The target is a putative nickel-responsive regulator from Ignavibacteria bacterium.

Target sequence: MGRRKAPEELYRFGVSMEQSLIDKFDNYLSKRGYYNRSEAIRDLVRDLLAKEKVEIKNSVVYGIVSFIYGHHLRELEEKIKSLQHENYKSIISTTHIHIDHMNCLEVIIMKDKAKKIKLLADEIFALKGVISGQISFVSQV

Starting minibinder: MSKTRIIKVGDYTLEITYEPDVIIHILRDKNGKVQFNLQVLKDGTLILVRPDGSVEVERFEREQ

Predicted starting complex, target first:
């Protein structure tokens, strides 16, 4: 059960931009039926954030897949290597560290569609002996 | 003396620097702008610095 948050407050800030740009923006707002700049800006920010989510799913991104696994199972290491070989075109580099006697860290830097990167990561994370893992996506800008 | 490996990824460059206690991965675009800085520490800590300046630190739970 999460803590109940306070109602969201509106933050106020000022924006400076070129006069010609603001004139074009105001003309656009008038044509679209917006009552004020703040309403339009909030919609633009929401649309930008929503578009960013869609682009991550559909566009080629850089992904960082990292996970810790127990070094005691030969079959696990062979399966991890096999999955990496099956996806070699998407993999830029791998970094392998023996953290301690029992644990290894693998970090795989990838470039592909986020969906494909997630599929590989999910396959690895589901293997028996993989203790923990995460994906971090970095969009191309 | 540290060693650096450079991997070209299209117009981007992944620069990997091996230091005694950290492996540093820097991805740059064609203009040299850093797209991310990932540091992999020998103890398994990951530090990811994104272009907006945000920093993510990950320490994985271990089996012991």
């Amino acid at each position: 059960m999460g803590r109940r948050k306070a109602p969201e407050e509106l933050y106020r800030f000022g924006v400076s931009m070129e006069q010609s740009l603001i004139d074009k923006f105001d003309n656009y707002l008038s044509k679209r039926g917006y009552y004020n700049r703040s309403e339009a800006i909030r919609d633009l920010v929401r649309d930008l954030l929503a578009k960013e989510k869609v682009e991550i799913k559909n566009s080629v991104v850089y992904g960082i897949v990292s996970f810790i696994y127990g070094h005691h199972l030969r079959e696990l290491e062979e399966k991890i290597k096999s999955l990496q070989h099956e996806n070699y075109k998407s993999i830029i580099s791998t970094t392998h560290i023996h953290i301690d006697h029992m644990n290894c860290l693998e970090v795989i830097i990838m470039k592909d569609k986020a969906k494909k990167i997630k599929l590989l990561a999910d396959e690895i994370f589901a293997l028996k002996g993989v203790i923990s893992g995460q994906i971090s996506f970095v969009s191309q800008v | 003396m540290s060693k650096t490996r450079i991997i070209k990824v299209g117009d981007y460059t992944l620069e990997i620097t091996y230091e005694p206690d950290v492996i540093i991965h820097i991805l740059r675009d064609k203009n040299g702008k850093v797209q991310f800085n990932l540091q992999v520490l020998k103890d398994g800590t990951l530090i990811l610095v994104r272009p907006d300046g945000s920093v993510e630190v990950e320490r994985f739970e271990r089996e012991q």

All structures and binding changes here are computational predictions, not measurements.

## Design 1: H25Q+E63T

What's the verdict on H25Q+E63T in the binder?

Result: Favourable, with better predicted binding than the start. On strand 3, Q25 keeps the histidine's hydrogen bond to target T95 and contact with target I109. Loop residue T63 hydrogen-bonds to target N103, which E63 only grazed. Neither replacement can be credited alone, and both enter the running best.

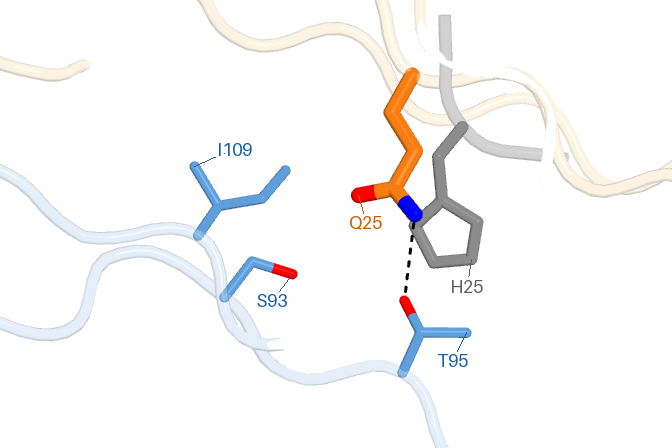
H25Q beside target S93, T95 and I109, with the old side chain gray, the new orange and the target's residues blue. Here and below, any dashes link polar atoms that lie close in one sampled model; the description keeps to bonds found in a majority of the models.

## Design 2: V9F

Does V9F push affinity up or down?

Result: Far down, the model predicts. V9, on strand 1, rests against target I92, whereas the variant cannot be placed reliably. The larger ring may not fit these particular surroundings. The running best keeps valine.

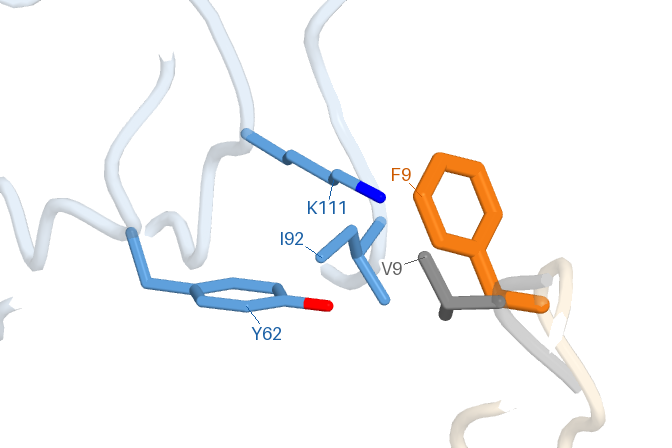
V9F beside target Y62, I92 and K111.

## Design 3: L27T+L41M

Does L27T+L41M help or hurt?

Result: It hurts predicted binding badly and is dropped. Binder L27 lies against target Y62, while L41 only brushes target I97. Shorter, more polar threonine may cover the tyrosine poorly, but without a dependable pose, and with paired replacements, the cause stays open.

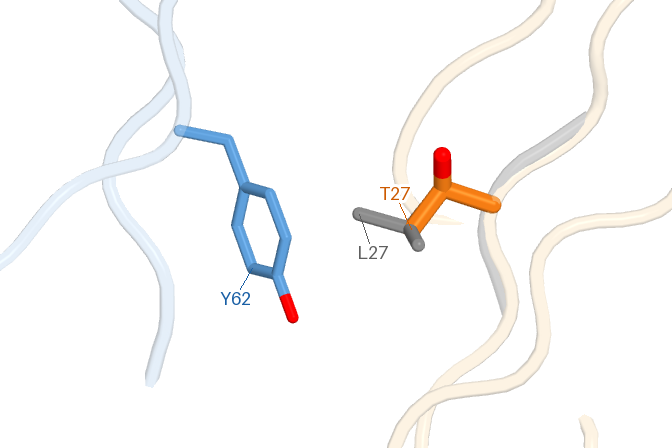
L27T laid onto the earlier design's pose, beside target Y62.

## Design 4: E56K

If the E56K variant were made, would it lose grip on the target?

Result: Yes, its grip is expected to loosen, so E56 stays. This strand 6 glutamate skims target Q134 and S136. In the variant, binder K56 and R50 form salt bridges with target D47, and binder E58 with target R32, but R50 loses its hydrogen bond to the backbone of target F137. The new charge pairs apparently do not repay disturbing that arrangement.

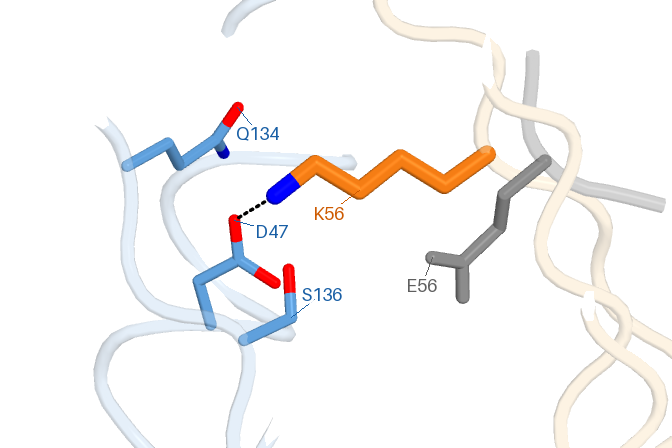
E56K with target D47, Q134 and S136.

## Design 5: Y12D

Does Y12D make the binder less effective?

Result: No, it is predicted to be far more effective, and becomes the running best. On strand 2, Y12 leans on target Y62, whereas D12 hydrogen-bonds to it. Binder F36, L46 and R62 also gain contact with target Y62, V107 and I99, respectively. A small hydrogen-bond acceptor may let the whole sheet settle closer.

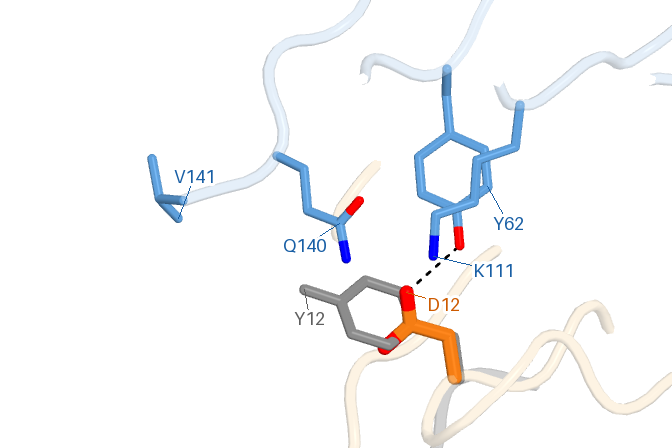
Y12D beside target Y62, K111, Q140 and V141.

## Design 6: D12R

Does D12R strengthen binding?

Result: No, computed binding gets far weaker, and D12 stays. Arginine still hydrogen-bonds to target Y62 and adds a bond to the backbone of target V141, although binder V9 loses Y62. A long, positive side chain plausibly suits the nearby target K111 less well than aspartate does.

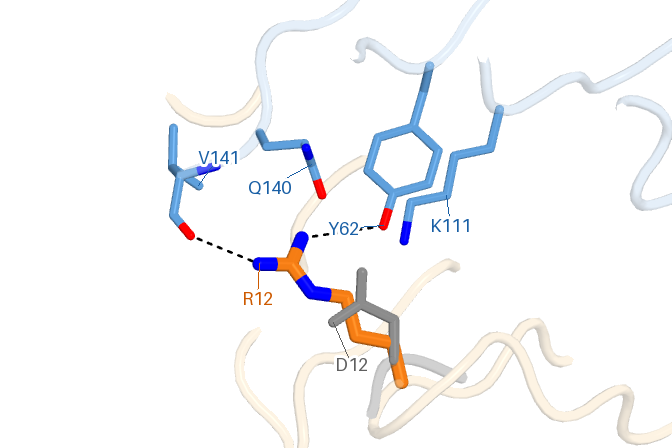
D12R beside target Y62, K111, Q140 and V141.

## Design 7: T63S

What's the verdict on T63S?

Result: Neutral. Predicted binding is about the same, so T63 remains. Serine keeps the backbone hydrogen bond to target N103, adds a side-chain bond to it and meets target I131. Extra contacts from this terminal loop seem to bring little.

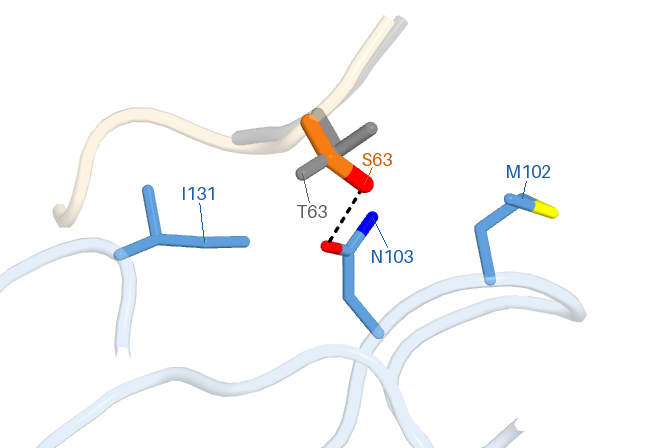
T63S beside target M102, N103 and I131.

## Design 8: F60W

Which way would you expect F60W to move affinity?

Result: Neither way appreciably, in the model. Binder F60 nestles among target S66, I68, L105, S132, G133 and Q134. Bulkier tryptophan keeps I68 but shifts toward target I99 and I131. Binder E58 gains a hydrogen bond to target Q134, while binder L46, R62 and T63 lose contacts, so the changes may cancel. F60 stays.

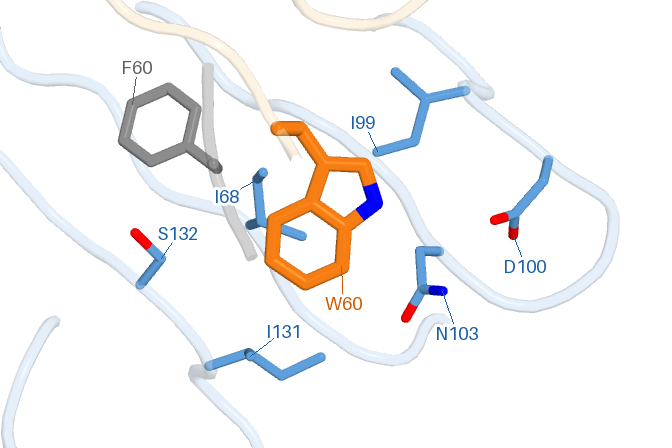
F60W near target I68, I99 and I131, with the old binder laid onto the new pose.

## Design 9: Q25I

Does Q25I help or hurt?

Result: Neither; predicted binding hardly moves, and Q25 is kept. Isoleucine holds the contact with target I109 but cannot hydrogen-bond to target T95, which binder I23 now touches amid other packing shifts. That bond therefore looks replaceable.

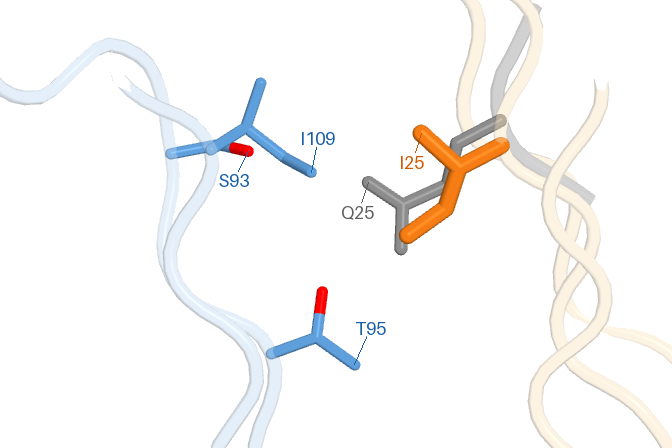
Q25I beside target S93, T95 and I109.

## Design 10: F36H+G44F

Would an F36H+G44F variant lose its grip?

Result: Yes, its modelled grip loosens greatly, and the pair is discarded. On strand 4, F36 sits against target Y62, I64, I109 and V138, while binder G44 scarcely reaches target I99 and L105. No trustworthy pose emerges for the variant. Histidine may be too polar for that greasy patch, or replacing glycine may strain the fold.

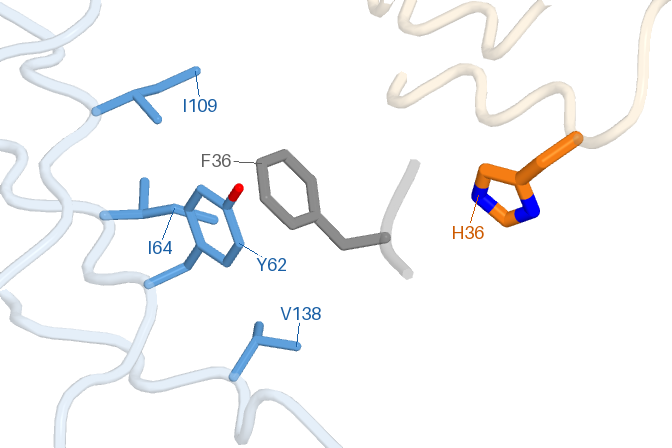
F36H laid onto the earlier design's pose, among target Y62, I64, I109 and V138.

## Design 11: T63E

Does T63E render the binder less effective?

Result: No, it is predicted to be about equally effective, and T63 stays. Glutamate preserves the backbone hydrogen bond to target N103 and touches target I131, while binder R62 leaves target I99. This reversal hints that H25Q drove the first design's gain, though the background now includes D12.

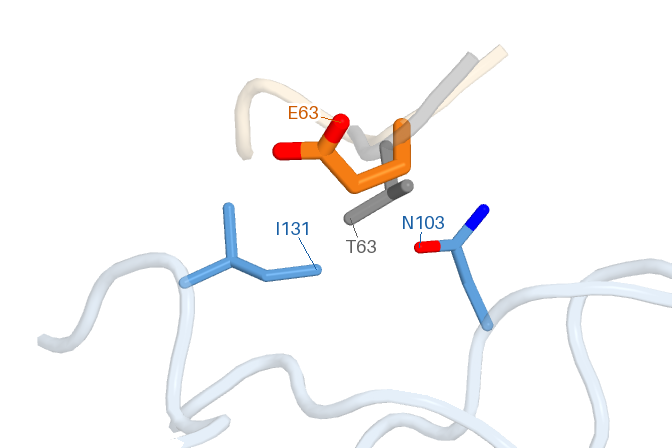
T63E near target N103 and I131, with the old binder laid onto the new pose.

## Design 12: I16Y+F60Y

Does I16Y+F60Y strengthen binding?

Result: No, computed binding stays about the same, and neither is kept. Y16 hydrogen-bonds to target S93, which I16 hardly reached. Y60 meets target I68 and I99 but gives up the rest of phenylalanine's site. With contacts also shifting elsewhere, a gain could be masking a loss.

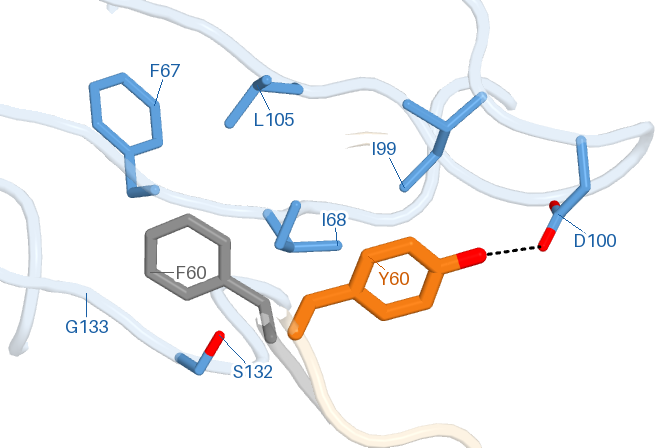
F60Y near target I68, I99, L105 and S132.

## Design 13: D12W+L46S

What's the verdict on D12W+L46S?

Result: Unfavourable, with far weaker predicted binding, so the running best stands. There, binder D12 hydrogen-bonds to target Y62 and binder L46 covers target V107; the variant's placement is uncertain. Renewed bulk at 12, a small polar residue facing valine, or both could be responsible.

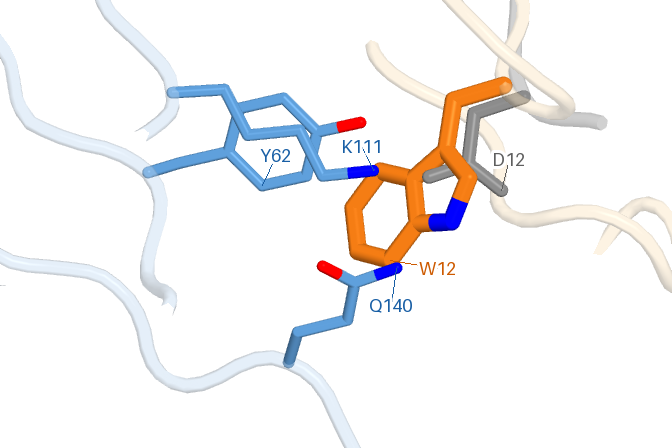
D12W laid onto the earlier design's pose, beside target Y62, K111 and Q140.

## Design 14: F36L+L46A

In your view, does F36L+L46A raise or lower affinity?

Result: It lowers predicted affinity and is set aside. L36 retains target Y62 and I109 but misses I64 and V138, and A46 no longer reaches target V107. Both remain hydrophobic, suggesting that size matters too, although their effects cannot be separated.

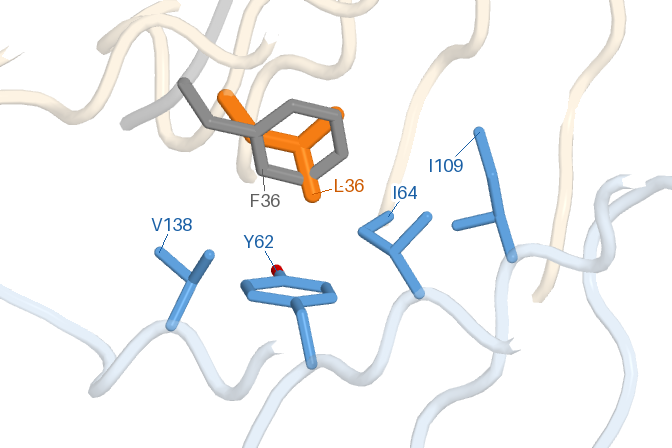
F36L among target Y62, I64, I109 and V138.

## Design 15: I7W

Does I7W help or hurt?

Result: Neither, by prediction, so I7 remains. This strand 1 residue only skirts target I92 and S93, and tryptophan finds no lasting contact. Other contacts come and go, but bulk without a partner seems to add nothing.

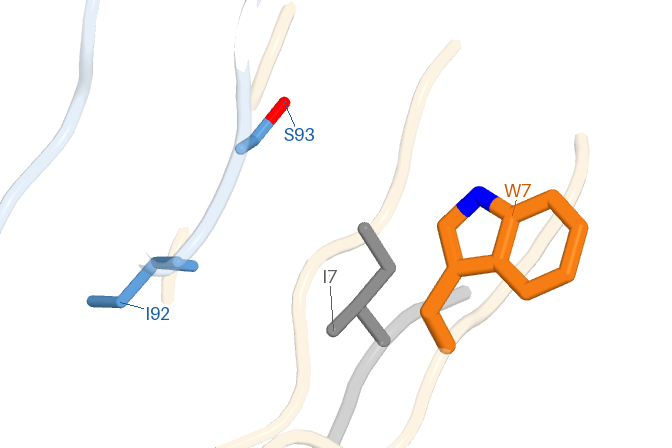
I7W near target I92 and S93.

## Design 16: Q25A+F60I

If Q25A+F60I were made, would its hold slacken?

Result: Yes, a looser hold is predicted, and neither replacement is adopted. A25 loses the hydrogen bond to target T95 and most contact with target I109. I60 keeps target S66, I68 and S132 but loses L105, G133 and Q134. Reduced coverage at either site could explain the decline.

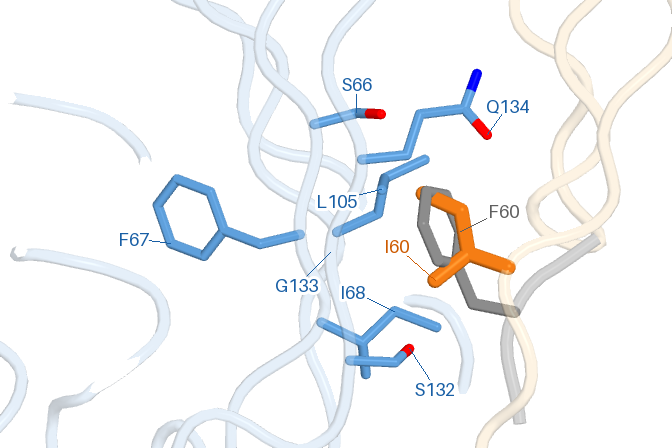
F60I near target S66, I68, L105 and S132.

## Design 17: K42G

Does K42G leave the binder less effective?

Result: No, it is about equally effective in the model, and K42 stays. Either loop residue merely grazes target I97 and I99, so the lysine probably contributes little. Binder T63 loses its backbone bond to target N103 without evident cost.

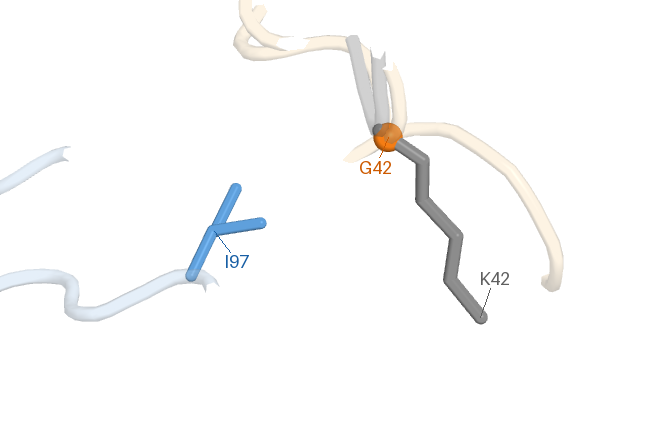
K42G near target I97.

## Design 18: V9F

Does V9F strengthen binding in the present running best?

Result: Yes, it strengthens predicted binding and is kept. V9 contacts target Y62 and I92, whereas F9 spreads across target K89, S90, I91, I92 and K111. Binder D12 gains packing against target Y62 and a salt bridge to K111, and binder L14 reaches target I92. The same replacement fared far worse in design 2, and only Y12D separates the backgrounds. Removing the tyrosine plausibly makes room for the new ring.

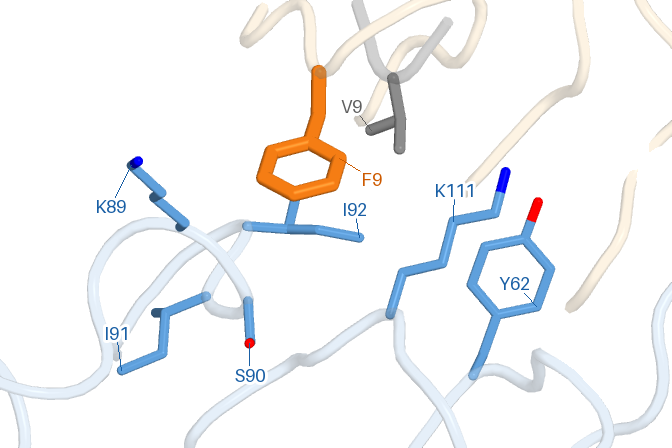
V9F beside target Y62, K89, S90, I91, I92 and K111.

## What this target wants

The overall best carries V9F+Y12D+H25Q+E63T. Its interface is confidently modelled, and its predicted binding is far better than the start's.

Final sequence: MSKTRIIKFGDDTLEITYEPDVIIQILRDKNGKVQFNLQVLKDGTLILVRPDGSVEVERFERTQ

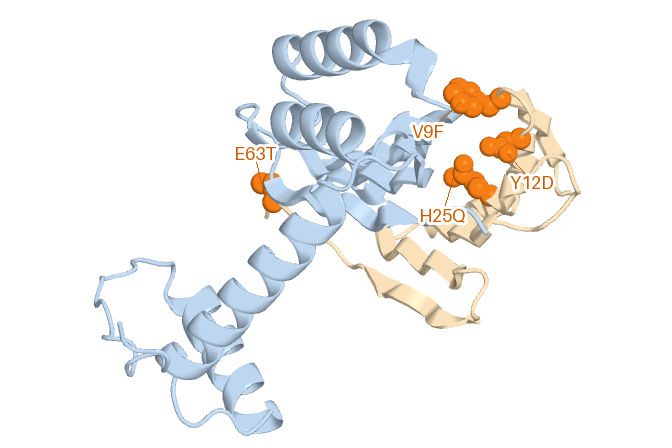
The final complex, with the target pale blue, the binder pale orange and side chains that differ from the start as orange spheres.

The predictions favour a binder sheet that covers the target's hydrophobic strands, including I64, V107, I109 and V138, with substantial nonpolar side chains such as F36, L38, L46 and L48. Binder position 60 accepts any of phenylalanine, tyrosine and tryptophan against target I68. Near target Y62 and K111, the preference is for small, acidic aspartate at binder position 12, and phenylalanine at 9 is favoured once that aspartate is present.

Binder position 25 takes glutamine or isoleucine, and 7, 42 and 63 tolerate the replacements tried alone. The predictions discourage positive charge at 12 or 56, and aromatic rings at both 9 and 12. Shrinking or adding polarity at 27, 36 or 46 also looks risky, as does trimming 25 and 60 together, though that evidence comes only from paired replacements.